The surface covered by this nanobody lay near the N-terminus of an IrrE N-terminal-like domain-containing protein from Stenotrophomonas. It consisted of a proline-containing loop and neighboring helices, with nonpolar side chains interspersed among charged ones. All structures and binding effects described here were computed and would need confirmation by experiment.

Target sequence: MERTEESALSQPQESGRPGATRRPASPLVDPSLAPLLTKSPTLRAGLAQADHDNLGVEWGPAGGGTYLVPGVKIVIDENAIGQGPRIARSLSHEVGHHLFTEQPDRTSKQSYVNTLLRGEAAATLSNVQVQRELIAAGEPDIGVSGTGNRPQQYGVIAVELQAGRINRNQALGQIAEVFKTEAPSVGPHATYELYYGAH

Starting nanobody: EVQLVESGGGLVQPGGSLRLSCAASGGTFSNALMGWFRQAPGKEREFVAAILWSNGLTAYADSVKGRFTISADNSKNTAYLQMNSLKPEDTAVYYCAKFSFFAPYDWGQGTLVTVSS

Folding the sequences together gives this model.
Amino acid sequence: MERTEESALSQPQESGRPGATRRPASPLVDPSLAPLLTKSPTLRAGLAQADHDNLGVEWGPAGGGTYLVPGVKIVIDENAIGQGPRIARSLSHEVGHHLFTEQPDRTSKQSYVNTLLRGEAAATLSNVQVQRELIAAGEPDIGVSGTGNRPQQYGVIAVELQAGRINRNQALGQIAEVFKTEAPSVGPHATYELYYGAH
Amino acid sequence: EVQLVESGGGLVQPGGSLRLSCAASGGTFSNALMGWFRQAPGKEREFVAAILWSNGLTAYADSVKGRFTISADNSKNTAYLQMNSLKPEDTAVYYCAKFSFFAPYDWGQGTLVTVSS
């Protein structure tokens, strides 16, 4: 089933909520995002595939976070309204998750964790590819998640991929190796590798 | 089929003003994201301003903030770009566009703005 932009854009917008301010019907039509879309072929291609797959894109409540409901929708925290760079970062990340189609490998706990880490790497790769396109086009830096020098390492890997010195599978593996040592934002675990390993 | 027709371009002195119009037809515009781009000779087309038709939310390129105002008149299916305090670097062909995130934008034919003494 094919969904058009007009169908997605015509969804009714709830009004009358306490403290209500004017807002775009969806993140995709936020005017602050418009200039960035013209400058990122990677983001436009990812969004085109998401639309072909009937993946929705909608606002979520302030403070509720940004996430993917697999196969259903991307939800972007409405605190990002009017902040094109933040919206672009969020979209690029969640589109990266959506485009990652490897099935969880449950033959061992380690192989399962590796699949989840590769999924996070796909989101990160999408984010950093869009970031680099926008910076090259003279737009503000939308940022990439990660602490310490991890975003710089992701940038190096993206450059190697673009140059053809590594392929996509290799890039995901390399990003996953960097990502697995990142500390989760919640819970008692010191790294994402330990965090995913507890499931 | 979406059709966008720009008008209002011309020659103006530095510091002057012009108002561009974009008449839209052939589609549904009540929830459209519409905008203006410009292209100077030898340069890539660049974003100028956008408006969300349904509620009037706007965004502007930094180079035009405070000088240009985008607006819409739903009864006339028309978007406007009021350009004040014009500078020679604003000289370009101005294009109206209907934005799309997965397909080529719908474009008007362009209207020339020349800012020169």
């Amino acid at each position: 089933m094919e969904r058009t932009e007009e169908s997605a854009l015509s969804q009714p917008q709830e009004s009358g909520r306490p403290g209500a301010t004017r807002r775009p019907a969806s993140p995709l039509v936020d005017p602050s995002l418009a200039p960035l879309l013209t400058k990122s072929p990677t983001l436009r291609a990812g969004l085109a595939q998401a639309d072909h797959d009937n993946l929705g894109v909608e606002w979520g409540p302030a403070g509720g976070g940004t996430y993917l409901v697999p196969g259903v929708k991307i939800v972007i925290d409405e605190n990002a309204i009017g902040q094109g760079p933040r919206i672009a970062r969020s979209l690029s990340h969640e589109v990266g998750h959506h485009l990652f189609t490897e099935q969880p490998d449950r033959t061992s706990k380690q192989s399962y964790v590796n699949t989840l880490l590769r999924g996070e790497a796909a989101a990160t790769l999408s984010n950093v590819q869009v970031q680099r396109e926008l910076i090259a086009a003279g737009e503000p830096d939308i940022g990439v998640s990660g602490t310490g020098n991890r975003p710089q390492q992701y940038g190096v890997i993206a450059v190697e991929l673009q140059a053809g010195r590594i392929n996509r599978n290799q890039a995901l593996g390399q990003i996953a190796e960097v990502f697995k040592t990142e500390a989760p934002s919640v819970g008692p675990h010191a790294t994402y590798e330990l965090y995913y390993g507890a499931h | 089929e979406v059709q966008l027709v720009e008008s209002g371009g011309g020659l103006v002195q530095p510091g002057g003003s012009l108002r561009l119009s974009c008449a839209a037809s052939g589609g549904t515009f009540s929830n459209a994201l519409m905008g203006w781009f410009r292209q100077a000779p030898g340069k890539e087309r660049e974003f100028v301003a956008a408006i969300l038709w349904s509620n009037g939310l706007t965004a502007y390129a930094d180079s035009v903030k405070g000088r240009f105002t985008i607006s819409a008149d739903n009864s006339k299916n028309t978007a406007y770009l009021q350009m004040n305090s014009l500078k020679p670097e604003d000289t370009a062909v101005y294009y109206c566009a209907k934005f799309s995130f997965f397909a080529p934008y719908d474009w008007g034919q362009g209207t020339l703005v020349t800012v020169s003494s």

Residues were numbered sequentially along each chain, not by an antibody scheme. Each round modified the parent sequence, meaning the best design up to that point.

Round 1 introduced Pro104→Ala in CDR3 and was predicted to impair binding severely. The proline had only grazed target Arg44, yet the variant could not be placed reliably on the target. Contacts did not explain so large an effect; proline restricts backbone rotation and may have held the loop in shape.

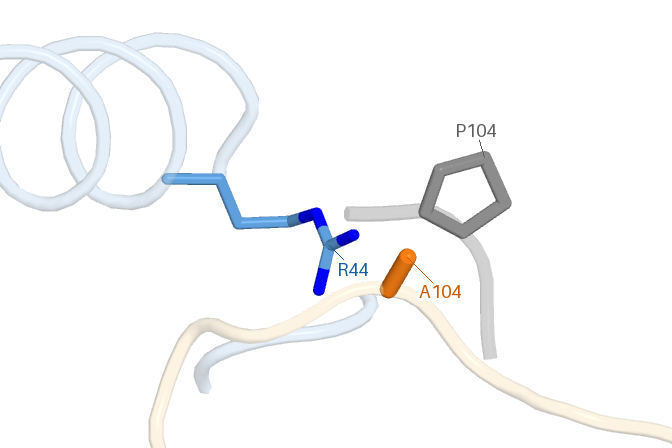
Pro104→Ala is overlaid on the parent pose near target Arg44, with the old side chain gray, the new one orange and the target blue. These views use one predicted model apiece and draw its polar contacts as dashes; the discussion ignores those that don't recur across predictions.

In round 2, Leu52→Ala in CDR2 was favored by the calculation. Leucine had rested against target Pro24 and Val29, whereas alanine met target Pro31 in a shifted pose. Binder Phe47 gained contact with target Ala34, and binder Phe101 formed a backbone hydrogen bond with target Leu28, although binder Ser100 lost its bond to target Glu5. The smaller side chain probably let the nanobody settle differently, and Ala52 was carried forward.

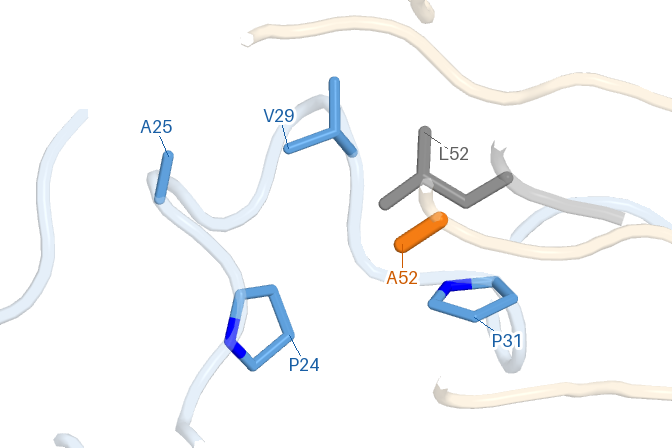
Leu52→Ala is shown with target Pro24, Ala25, Val29 and Pro31.

Phe101→Tyr in CDR3, tested in round 3, was strongly disfavored. Phenylalanine had nestled among target Leu28, Leu33, Ala34 and Leu37, and tyrosine gave no dependable binding arrangement. Its added hydroxyl may have been hard to accommodate in such nonpolar surroundings.

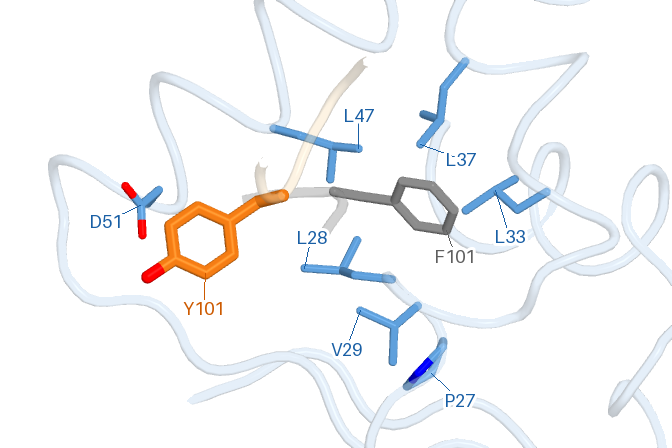
Phe101→Tyr is shown with target residues including Leu28, Leu33 and Leu37.

Round 4 combined Leu57→Gln/Phe99→Leu/Phe101→Gly across CDR2 and CDR3 and was predicted to improve binding. Gln57 kept leucine's contact with target Pro24 but not Pro31. Leu99 gave up target Ala34, Gly101 gave up the ring's packing and the backbone bond, and both merely brushed the region around target Leu28 and Val29. The pose shifted, bringing binder Asn31, Ala50 and Ala52 against target Ala25, Pro31 and Pro24, respectively. Reduced bulk may have allowed this fit, but no single substitution could be credited. All three entered the parent sequence.

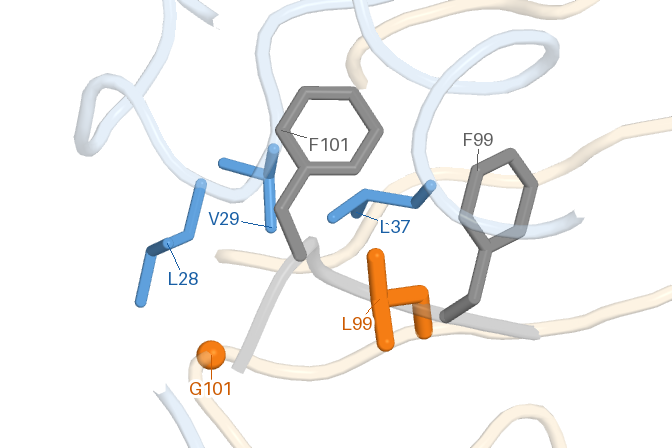
Phe99→Leu/Phe101→Gly is shown near target Leu28, Val29 and Leu37, with the old binder overlaid on the new pose.

Round 5 tested Tyr105→Trp in CDR3, which the calculation disfavored. Tyrosine had lain against target Thr38; tryptophan met target Ala34 instead, and binder Ala52 lost contact with target Pro24. The larger ring may have nudged CDR2 away from the target loop.

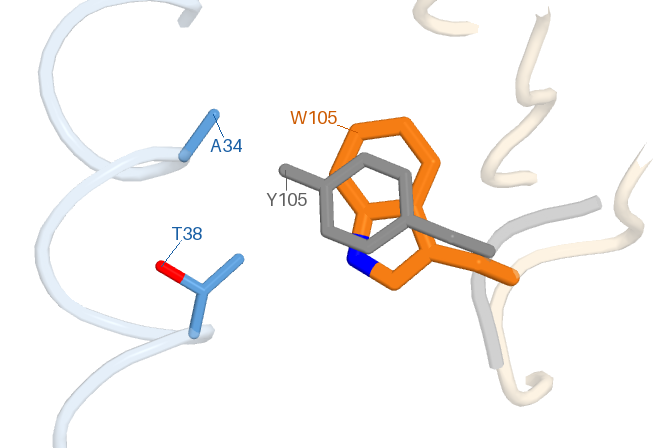
Tyr105→Trp is shown with target Ala34 and Thr38.

In round 6, Leu33→Pro/Phe102→Leu, in CDR1 and CDR3, was predicted to impair binding greatly. Binder Leu33 had covered target Val29 and Pro31, while Phe102 had reached target Leu28, Leu47, Ala50, Asp51 and Val57. No convincing complex emerged, plausibly because two nonpolar contact areas were disturbed together, though their shares could not be separated.

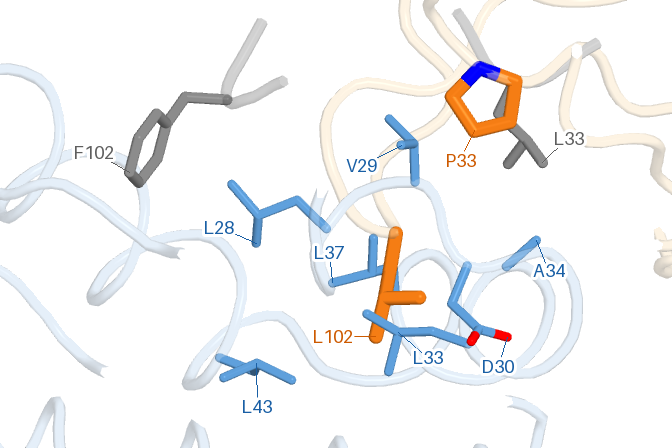
Leu33→Pro/Phe102→Leu is overlaid on the parent pose near target Leu28, Val29, Ala34 and Leu37.

Round 7 brought the CDR3 pair Ala103→Leu/Tyr105→Trp, which was favored and became part of the parent sequence. Alanine had made no lasting contact, but Leu103 lay against target Arg44 and Leu47. Trp105 again exchanged target Thr38 for Ala34, and binder Leu99 gained target Val29. Because Trp105 alone had been disfavored in the same background, the gain pointed to Leu103, alone or in cooperation with it. Leucine can pack against both another leucine and the hydrocarbon stem of an arginine.

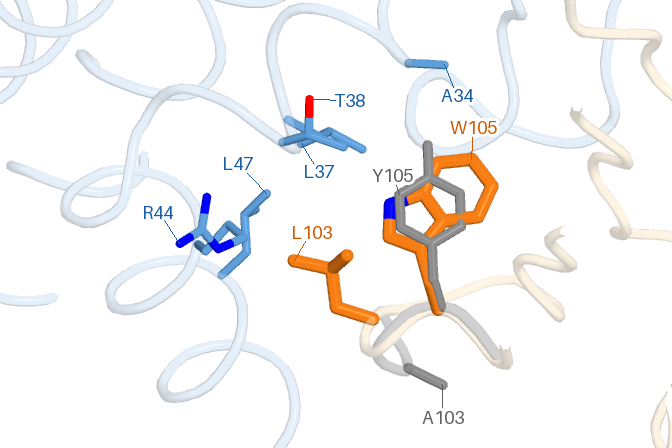
Ala103→Leu/Tyr105→Trp is shown near target Ala34, Thr38, Arg44 and Leu47, with the old binder overlaid on the new pose.

Phe102→Leu, made alone in round 8, was heavily disfavored. Leucine still touched target Leu28 and Asp51 but no longer reached Leu47 or Val57, and binder Leu99 lost target Val29. Hydrophobicity was apparently insufficient here without the breadth of the aromatic ring.

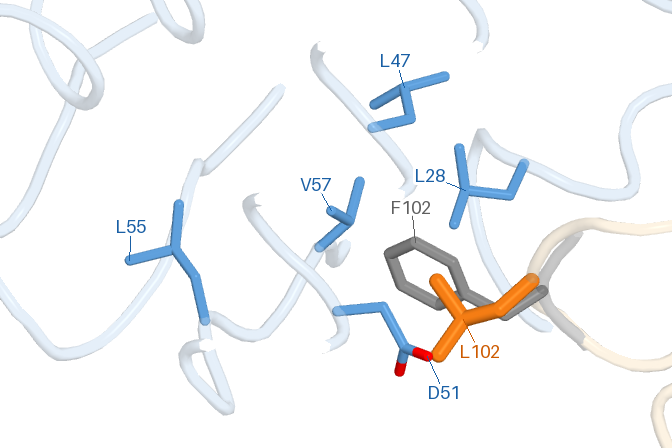
Phe102→Leu is shown with target Leu28, Leu47, Asp51, Leu55 and Val57.

For Leu33→Asn in CDR1, round 9 predicted a large impairment of binding. Asparagine stayed against target Val29 and hydrogen-bonded to its backbone, but lost target Pro31, while binder Leu99 again parted from Val29. An amide must shed water to enter an interface, and the new bond probably did not repay that cost and the lost packing.

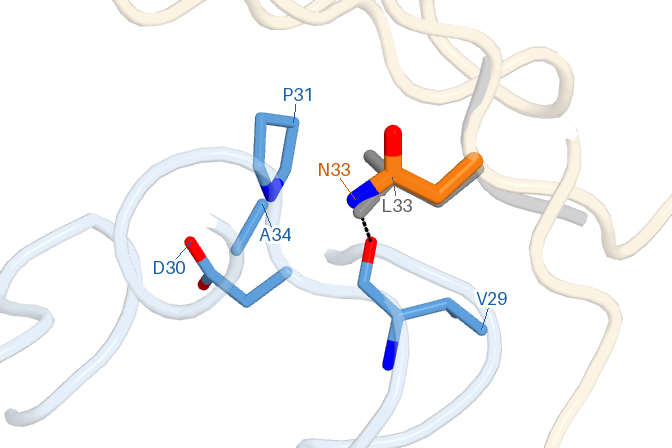
Leu33→Asn is shown with target Val29, Asp30, Pro31 and Ala34.

Round 10 introduced Phe29→Met/Gly101→Leu/Leu103→Ile in CDR1 and CDR3, a set strongly disfavored by the calculation. Binder position 29 made no persistent contact in either form, and Leu101, like glycine, only skimmed the target. Ile103 touched target Ala48 instead of Arg44 and Leu47, binder Phe102 lost target Leu28 and Leu47, and binder Leu99 lost target Val29. Added bulk at 101 or altered branching at 103 may have displaced CDR3, but neither was tested alone.

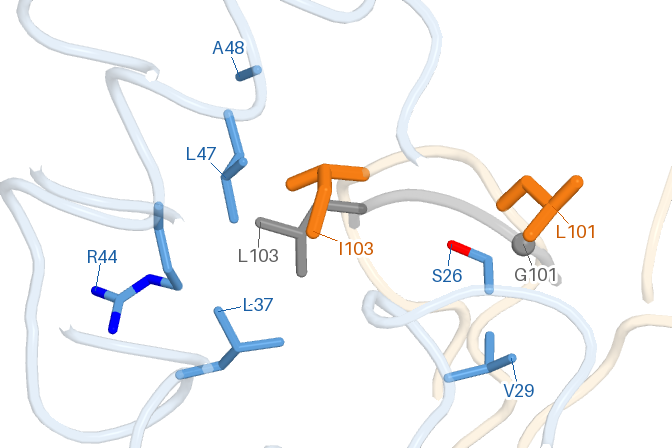
Gly101→Leu/Leu103→Ile is shown with target residues including Val29, Arg44, Leu47 and Ala48.

In round 11, Trp53→Leu in CDR2 was predicted to improve binding, and it was retained. Neither side chain engaged the target consistently, so the contacts offered no explanation. An indirect effect on the shape of CDR2 was one possibility.

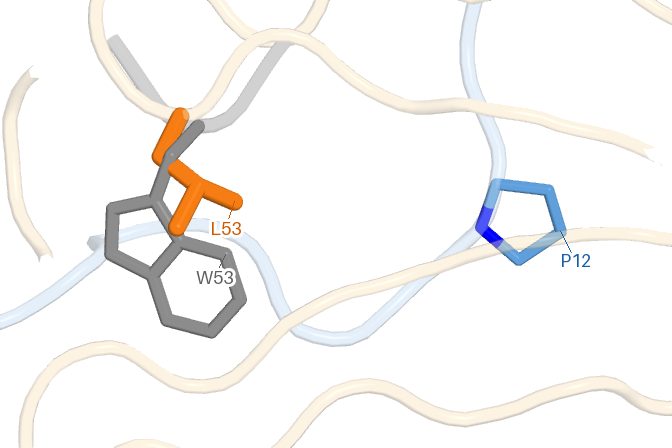
Trp53→Leu is shown with target Pro12.

Ser30→Asn in CDR1, the substitution of round 12's neighbor position, is described after the following test. Round 12 itself made Leu33→Lys and was predicted to impair binding severely. Where leucine had covered target Val29 and Pro31, lysine left the nanobody without a well-defined position. Together with the asparagine result, this suggested that the site tolerated polar and charged groups poorly.

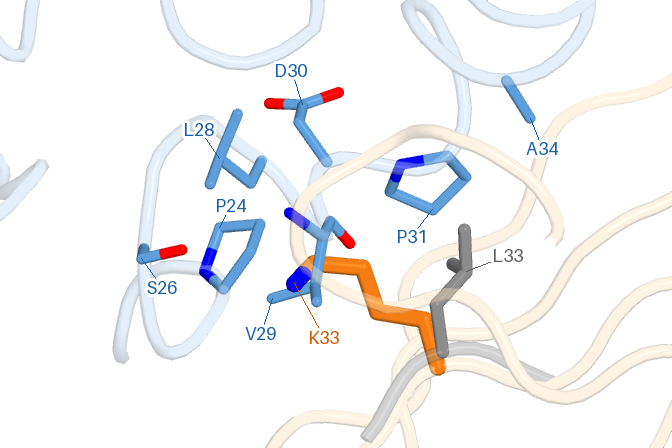
Leu33→Lys is overlaid on the parent pose near target Val29, Asp30 and Pro31.

In round 13, Ser30→Asn left predicted binding essentially unchanged and was not adopted. Neither residue held a stable contact with the target. Binder Leu99 lost target Val29 here too, suggesting that this loss alone did not account for the large penalties in earlier rounds.

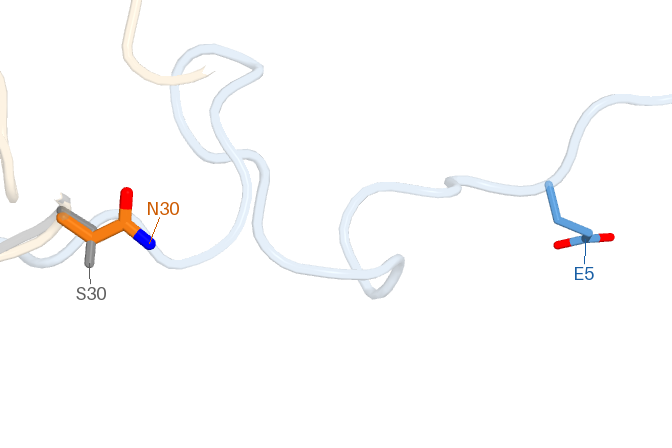
Ser30→Asn is shown with target Glu5.

Round 14 tested Trp105→Arg in CDR3, and the calculation disfavored it sharply. Tryptophan had leaned on target Ala34, whereas the arginine variant yielded no trustworthy placement. A flexible, charged side chain was probably a poor replacement for an aromatic ring against this largely nonpolar helix face.

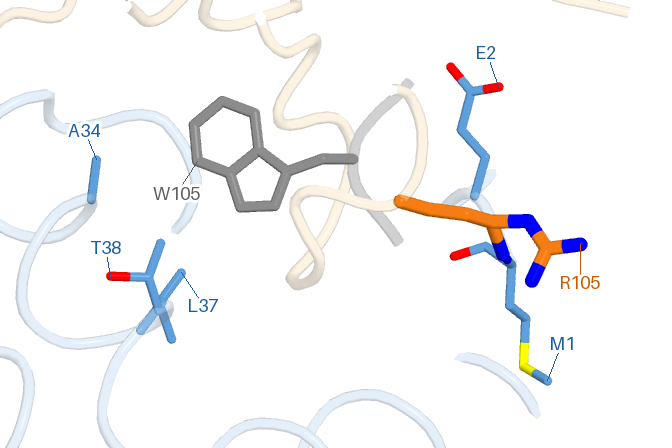
Trp105→Arg is shown with target residues including Ala34, Leu37 and Thr38.

In round 15, Ser30→Asp/Ala50→Glu/Ala52→Lys, spanning CDR1 and CDR2, was predicted to impair binding greatly. Binder Ser30 had made no regular contact, but both alanines had sat against target Pro31, with Ala52 also meeting Pro24. The variant could not be positioned with any certainty. Long, charged side chains may have crowded these prolines, although the individual effects were unresolved.

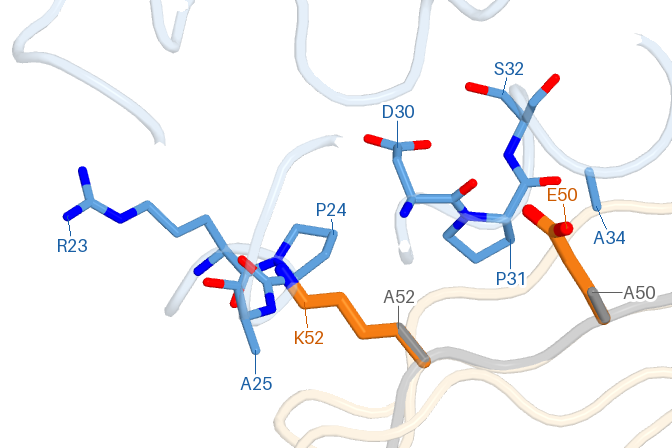
Ala50→Glu/Ala52→Lys is overlaid on the parent pose near target Pro24, Asp30 and Pro31.

The best design was therefore that of round 11, carrying Leu52→Ala/Trp53→Leu/Leu57→Gln/Phe99→Leu/Phe101→Gly/Ala103→Leu/Tyr105→Trp. The calculation favored it strongly over the starting nanobody, and its interface was predicted with confidence.

Final sequence: EVQLVESGGGLVQPGGSLRLSCAASGGTFSNALMGWFRQAPGKEREFVAAIALSNGQTAYADSVKGRFTISADNSKNTAYLQMNSLKPEDTAVYYCAKLSGFLPWDWGQGTLVTVSS

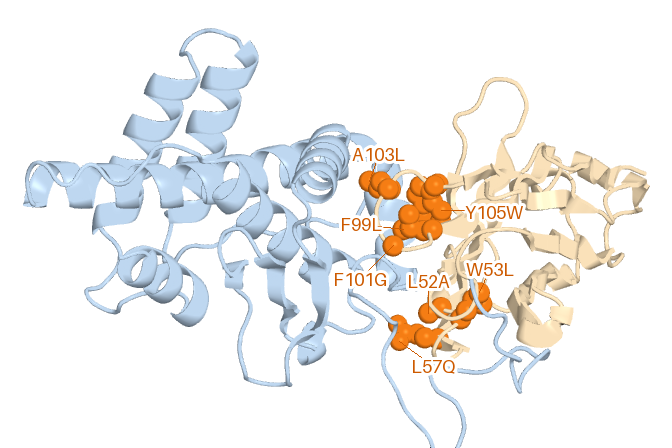
The final complex is shown with the target pale blue, the binder pale orange and the side chains that differ from the start as orange spheres.

Overall, the predictions favored a closely fitted, mostly nonpolar interface. Around target Pro24, Val29 and Pro31, they favored leucine at binder position 33 and small residues at 50 and 52. Polar groups bordered this patch: binder Ser54 and Asn55 hydrogen-bonded to the target loop's backbone, and Gln57 to target Asp30. Along the helices, the favored binder offered the broad ring of Phe102 to target Leu47 and nearby Leu28 and Val57, Leu103 to target Arg44 and Leu47, and an aromatic residue at 105 near target Ala34, supported by framework Phe37 and Phe47. Binder Pro104 was best preserved, and glycine at 101 was favored as part of a combination. The predictions argued against polar or charged replacements at binder position 33, tyrosine at 101, leucine at 102, arginine at 105 and, less certainly, long charged side chains at 50 and 52.